# A minibinder against acyl carrier protein

The starting design is a 72-residue minibinder that lays two helices against a mostly helical patch of acyl carrier protein from Alteromonadales. All structures here, and all verdicts on whether binding rises, falls or holds, are computed rather than measured.

Target sequence: MKNMLTEVDVKQAMTDSGVTADVSNLGSEQAFSEYGLDSLDLFNLFVELEGKTGVTVPDEDLDKLKSIDDVLVYFNKS

Starting binder: SSPLEELQARLRYLADMIRRYMKWYNKKTAEKIRKIAEGDSSEAELRAIDNIRERALKTYYGLKDEYERLRA

In silico complex, binder last:
Amino acid sequence: MKNMLTEVDVKQAMTDSGVTADVSNLGSEQAFSEYGLDSLDLFNLFVELEGKTGVTVPDEDLDKLKSIDDVLVYFNKS
Amino acid sequence: SSPLEELQARLRYLADMIRRYMKWYNKKTAEKIRKIAEGDSSEAELRAIDNIRERALKTYYGLKDEYERLRA
Repeated sequence: MKNMLTEVDVKQAMTDSGVTADVSNLGSEQAFSEYGLDSLDLFNLFVELEGKTGVTVPDEDLDKLKSIDDVLVYFNKS
Repeated sequence: SSPLEELQARLRYLADMIRRYMKWYNKKTAEKIRKIAEGDSSEAELRAIDNIRERALKTYYGLKDEYERLRA
């Protein structure tokens, strides 16, 4: 019914998509790149999130999602 | 849904993922070629691009193997 993505859900998806670093310290406003995630890490994350939510991220939008906050805004818009 | 419908949905998903990882790989190959042509990259930068391209191919082949297994 209600399918609001949370910060915890995003961090779980990061782990599920193969990020091995401890994601608990990643700030929601912190850029993924500042935390050491490369572009493939992010692509894998977005693929994982699409599978969990049913929301598809077009290729042109991938570069716009640079933090957990960006992801939450994108995936939770109505 | 039936087991057959679930299998067909899985195959469609895998086909889509196979396409998306190859597209991403090709995008990074074009990025590498552009950086070489522009002369504005270090050996380390080119190696980093190769690294992520190789990791993406590993995922791509894993998806292809599953797809072919399920089609059998």

On the binder's first helix, Met17 rests against target Val47, Tyr21 meets target Phe43 and hydrogen-bonds to Asn44, and Trp24 covers target Ser39, Leu40 and Phe43. Binder Arg20 and Lys23 form salt bridges with target Glu50 and Asp59, respectively.

From the second helix, Ile52, Arg55 and Ala56 gather around target Leu40. Ile52 also touches target Asp38, while Arg55 pairs with target Asp38 and Asp41.

Each candidate mutates the template, meaning the best binder so far.

## Arginine 20 to tyrosine, lysine 28 to serine

Q: Is this candidate a stronger binder than the template?

A: No, it is predicted to be far weaker. Arg20 paired with target Glu50, whereas Lys28 only grazed target Ser39. The candidate cannot be placed reliably on the target. Losing the salt bridge is a plausible cause, but this pair cannot separate the two mutations.

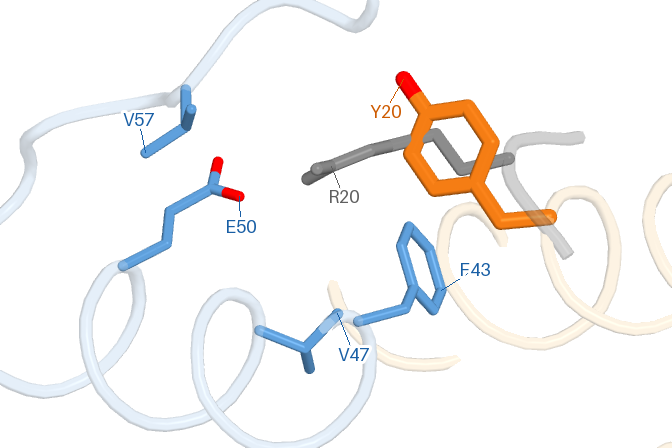
Arginine 20 to tyrosine, with the old side chain gray, the new one orange, and target Phe43, Val47 and Glu50 blue. Only one of the repeated predictions is pictured each time, with dashes for its possible hydrogen bonds; the text counts only contacts that most of the models share.

## Tryptophan 24 to isoleucine, arginine 55 to phenylalanine

Q: How does predicted affinity change with these mutations?

A: It falls sharply, leaving no dependable bound structure. Isoleucine offers less surface than tryptophan to target Leu40 and Phe43, and phenylalanine cannot form salt bridges with target Asp38 and Asp41. Either loss could be responsible.

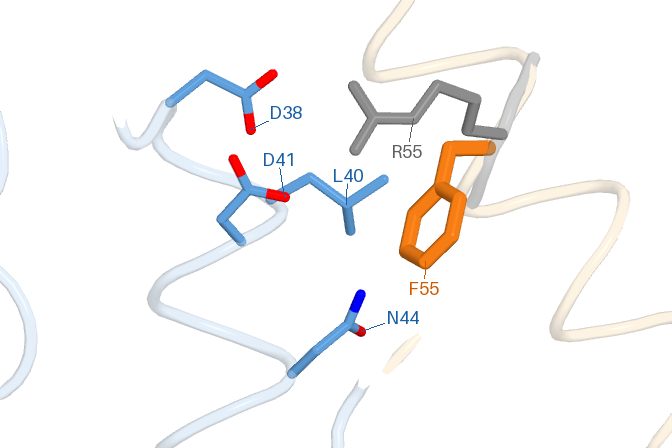
Arginine 55 to phenylalanine, overlaid on the template's pose beside target Asp38, Leu40 and Asp41.

## Arginine 20 to tyrosine

Q: Should I prioritize this mutation on its own?

A: No, predicted binding drops steeply, and the binder's placement is uncertain. The mutation harms this template even with Lys28 intact, probably because neutral tyrosine cannot balance the charge of target Glu50.

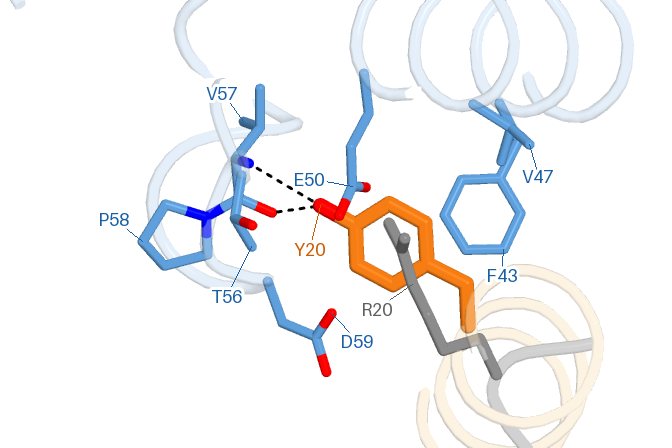
Arginine 20 to tyrosine near target Phe43, Val47, Glu50 and Asp59.

## Tyrosine 21 to phenylalanine

Q: Does this mutation leave affinity intact?

A: No, predicted affinity drops greatly. Phenylalanine keeps the ring that met target Phe43 but lacks the hydroxyl for bonding to target Asn44. This suggests that the hydrogen bond matters, although the new complex is too uncertain to inspect.

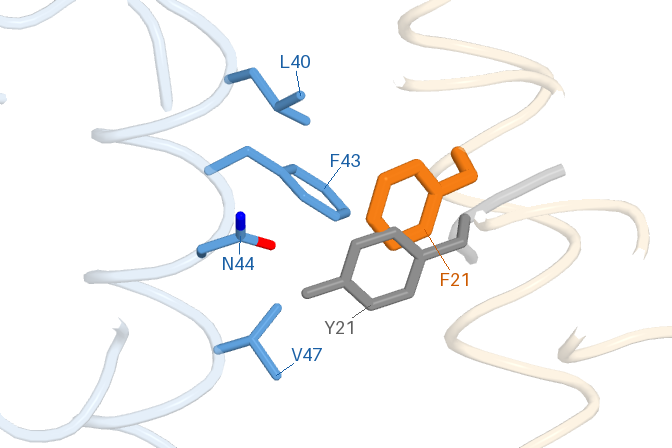
Tyrosine 21 to phenylalanine beside target Phe43 and Asn44.

## Lysine 28 to asparagine, alanine 56 to proline

Q: Does this candidate bind more strongly than the template?

A: No, it is computed to be much weaker, with no clear binding arrangement. Ala56 sat against target Leu40, and proline, lacking a backbone amide hydrogen, may distort the second helix there. The mutation of Lys28, near target Ser39, could also contribute.

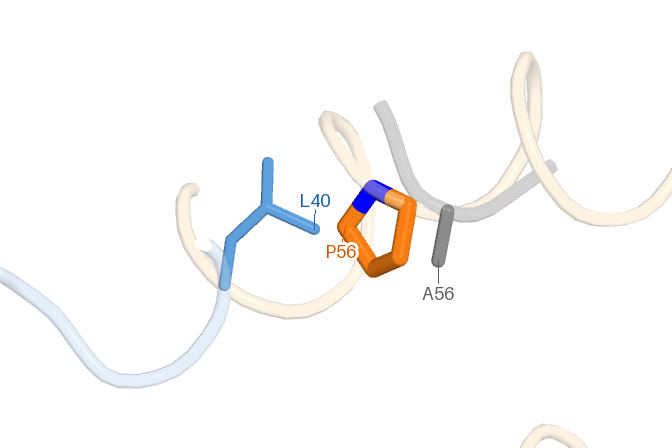
Alanine 56 to proline beside target Leu40.

## Arginine 20 to lysine

Q: What happens to predicted affinity?

A: It falls, and the docking becomes uncertain. Lysine keeps the positive charge, so charge alone seems insufficient. Arginine's longer reach and broad guanidinium group may suit target Glu50 better.

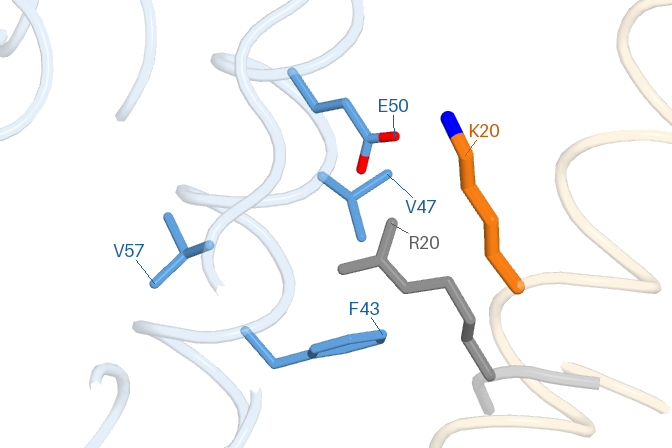
Arginine 20 to lysine near target Val47 and Glu50.

## Methionine 17 to leucine

Q: Should I prioritize this mutation when choosing binders to make?

A: Yes, predicted binding rises. Both side chains lie against target Val47, so the contacts alone do not explain the gain. Leucine is less flexible and may pay a smaller price for settling there. This candidate becomes the template.

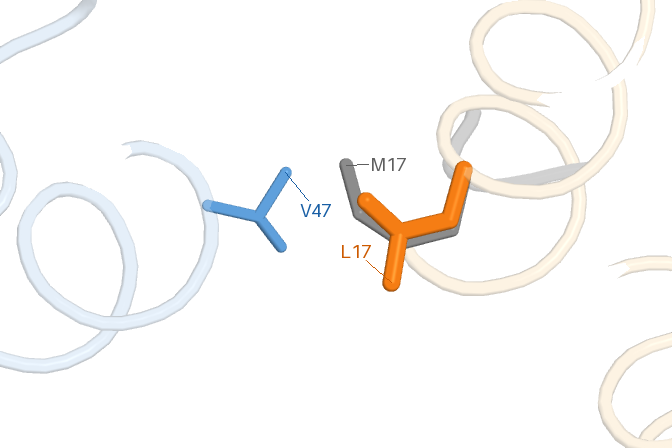
Methionine 17 to leucine beside target Val47.

## Arginine 55 to asparagine

Q: Does affinity survive this mutation?

A: No, predicted affinity falls heavily, and no trustworthy complex emerges. Arg55 bridged target Asp38 and Asp41 while leaning on Leu40. Short, neutral asparagine probably fills neither role.

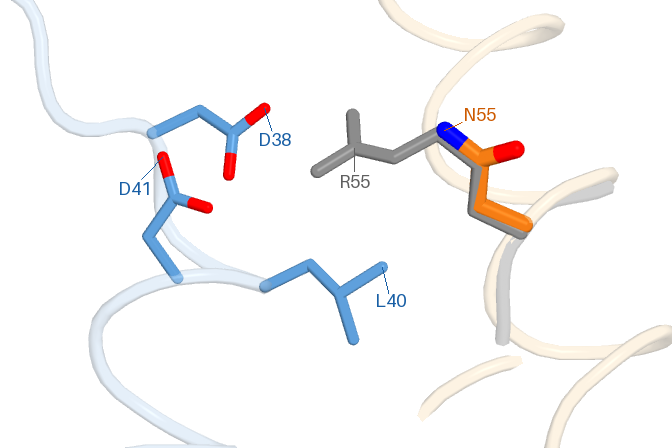
Arginine 55 to asparagine near target Asp38, Leu40 and Asp41.

## Tyrosine 21 to methionine

Q: Is the Met21 candidate stronger than the template?

A: No, it is predicted to be far weaker, with its position unresolved. Methionine is hydrophobic but offers neither a ring to target Phe43 nor a hydroxyl to target Asn44, which may explain the loss.

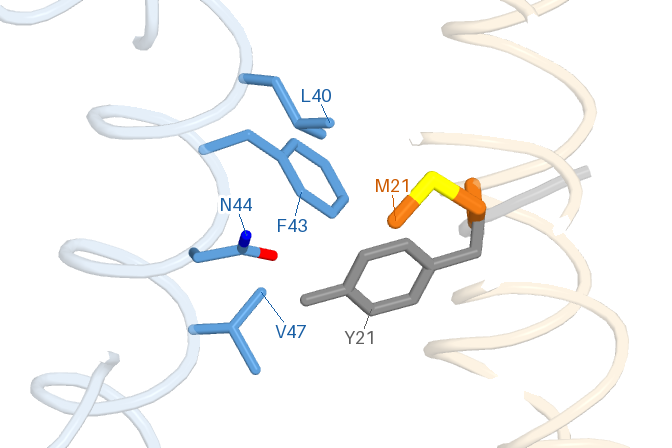
Tyrosine 21 to methionine near target Phe43, Asn44 and Val47.

## Arginine 55 to valine

Q: How does predicted affinity respond?

A: It drops steeply, and the bound geometry is unreliable. Valine could in principle suit target Leu40, but it brings no charge for target Asp38 and Asp41. As with asparagine, the missing salt bridges are the likely problem.

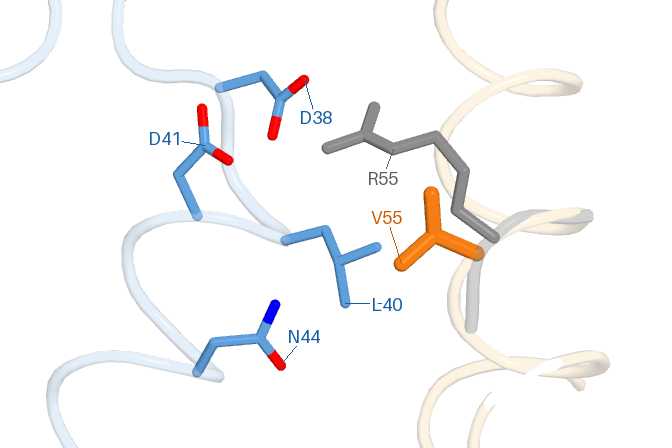
Arginine 55 to valine, overlaid on the template's pose near target Asp38, Leu40 and Asp41.

## Tyrosine 21 to valine

Q: Does this mutation deserve priority?

A: No, expected binding is much lower, and the binder finds no convincing seat. Valine is probably too short to replace the ring against target Phe43. Like phenylalanine and methionine, it also lacks a hydroxyl for target Asn44.

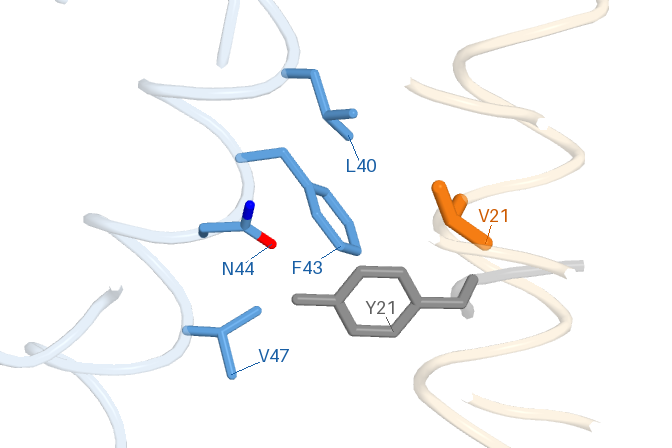
Tyrosine 21 to valine beside target Phe43 and Asn44.

## Lysine 28 to threonine

Q: Is affinity preserved in this candidate?

A: No, predicted affinity drops. Lys28 brushed target Ser39, while threonine makes no lasting contact. So faint a contact may not explain the whole loss; threonine's branching near the backbone also tends to suit helices poorly.

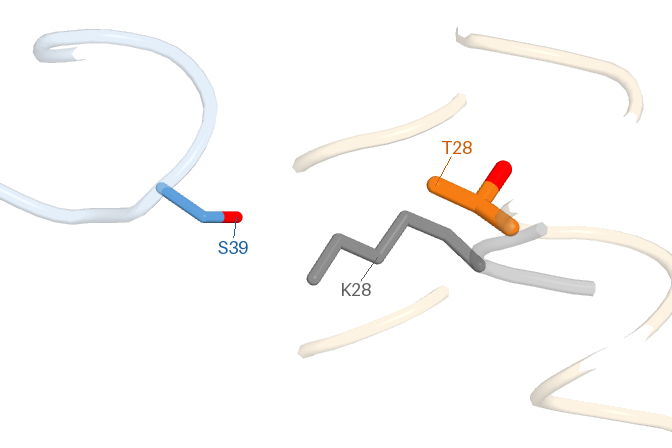
Lysine 28 to threonine near target Ser39.

## Tryptophan 24 to phenylalanine

Q: Is the Phe24 candidate a stronger binder than the template?

A: Yes, it is predicted to be far stronger. Phenylalanine covers the same target residues, Ser39, Leu40 and Phe43, while binder Ile52 loses its contact with target Leu40. The smaller ring may simply fit this patch better, since it gains no new partners. This candidate, which retains Leu17, becomes the template.

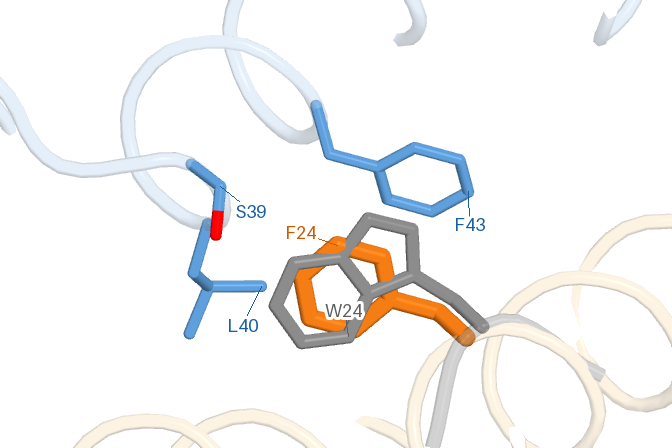
Tryptophan 24 to phenylalanine beside target Ser39, Leu40 and Phe43.

## Phenylalanine 24 to threonine, arginine 55 to asparagine

Q: What do these mutations do to predicted affinity?

A: It falls sharply, and the complex cannot be modelled with confidence. The ring over target Leu40 and Phe43 disappears along with the charge facing target Asp38 and Asp41. Asn55 was already damaging alone, so the share due to Thr24 is unknown.

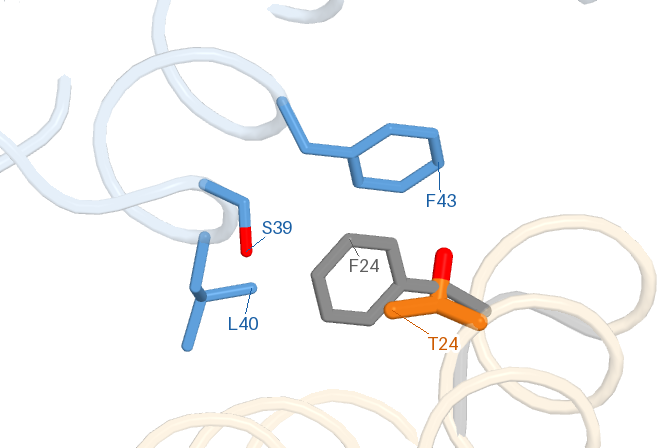
Phenylalanine 24 to threonine, overlaid on the template's pose beside target Ser39, Leu40 and Phe43.

## Alanine 56 to tyrosine

Q: Should I favor this candidate when choosing what to make?

A: No, predicted binding falls a long way, and the placement is doubtful. Alanine's methyl group sat directly against target Leu40, where a bulky ring probably has no room.

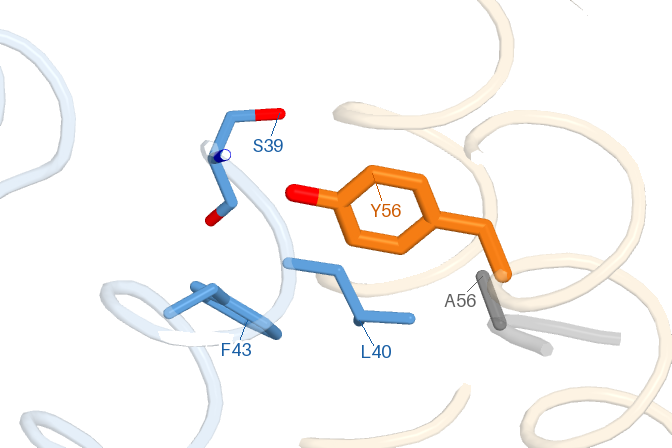
Alanine 56 to tyrosine near target Ser39, Leu40 and Phe43.

## Alanine 37 to glutamate

Q: Does this mutation leave affinity intact?

A: Yes, predicted affinity is about the same. Neither residue at this first-helix position steadily touches the target, which probably explains the tolerance. The template keeps Ala37.

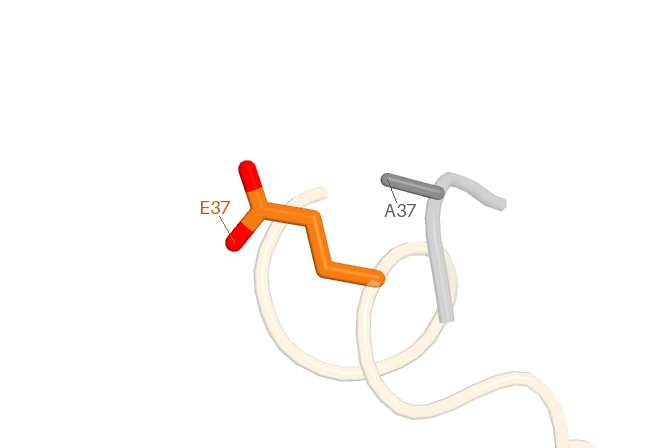
Alanine 37 to glutamate, with no target residue close enough to draw.

## Arginine 20 to glutamine

Q: Does the Gln20 candidate bind more tightly than the template?

A: No, it is predicted to be weaker. The salt bridge gives way to glancing contacts with target Phe43, Val47 and Glu50. A polar but uncharged side chain appears to be an incomplete substitute.

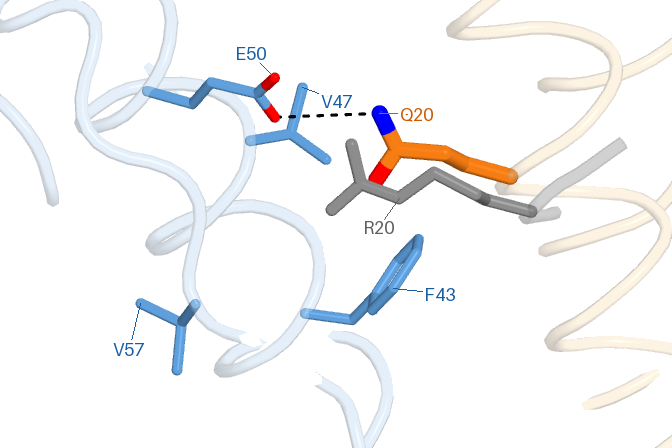
Arginine 20 to glutamine near target Phe43, Val47 and Glu50.

## Alanine 44 to glutamate, alanine 72 to glutamine

Q: How does this pair change predicted affinity?

A: It rises. Binder position 44 lies in the second helix and position 72 at the chain's end. Neither engages the target steadily before or after, so contacts do not explain the gain, and neither mutation can be credited alone. Both enter the template.

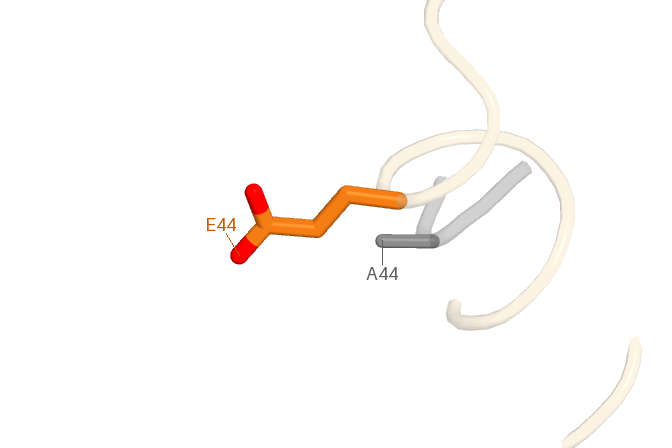
Alanine 44 to glutamate, with no target residue near enough to show.

## Arginine 20 to tyrosine in the updated template

Q: Should I prioritize Tyr20 in this setting?

A: No, predicted binding falls. Here tyrosine lies against target Phe43 and Glu50 and hydrogen-bonds to the latter. The penalty is milder than in the starting design, but these contacts apparently do not repay the lost salt bridge.

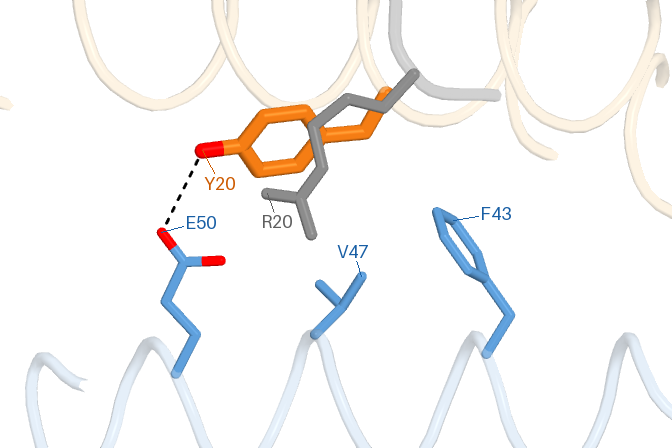
Arginine 20 to tyrosine beside target Phe43, Val47 and Glu50.

## What this target wants from a binder

The best design combines methionine 17 to leucine, tryptophan 24 to phenylalanine, alanine 44 to glutamate and alanine 72 to glutamine. It is predicted to bind far better than the start, and its interface is modelled with confidence.

Final binder: SSPLEELQARLRYLADLIRRYMKFYNKKTAEKIRKIAEGDSSEEELRAIDNIRERALKTYYGLKDEYERLRQ

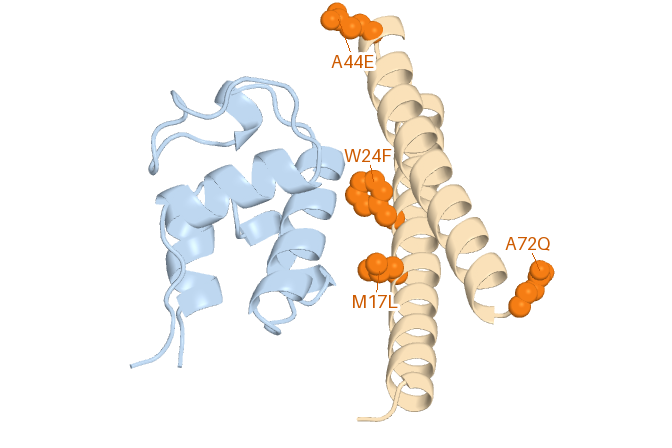
The final complex, with the target pale blue, the binder pale orange and the mutated side chains as orange spheres.

The predictions favor closely fitted hydrophobic side chains over target Leu40, Phe43 and Val47. On the binder, that means leucine over methionine at 17, phenylalanine over tryptophan at 24, and a small residue such as alanine at 56. Position 21 favors tyrosine, which in the final model touches target Phe43 and Val47 and hydrogen-bonds to Asn44.

Around this patch, the predictions favor long, positive side chains: binder Arg20 for target Glu50, and Arg55 for target Asp38 and Asp41. Binder Lys28, now hydrogen-bonded to target Ser39, is also worth keeping. Binder Lys23 and Ile52 meet target Asp59 and Asp38, respectively, but neither was varied.

The predictions argue against replacing either of those arginines, removing the hydroxyl at 21, or crowding position 56. Even conservative swaps move predicted affinity in both directions, so the exact side chain matters as well as its chemical class.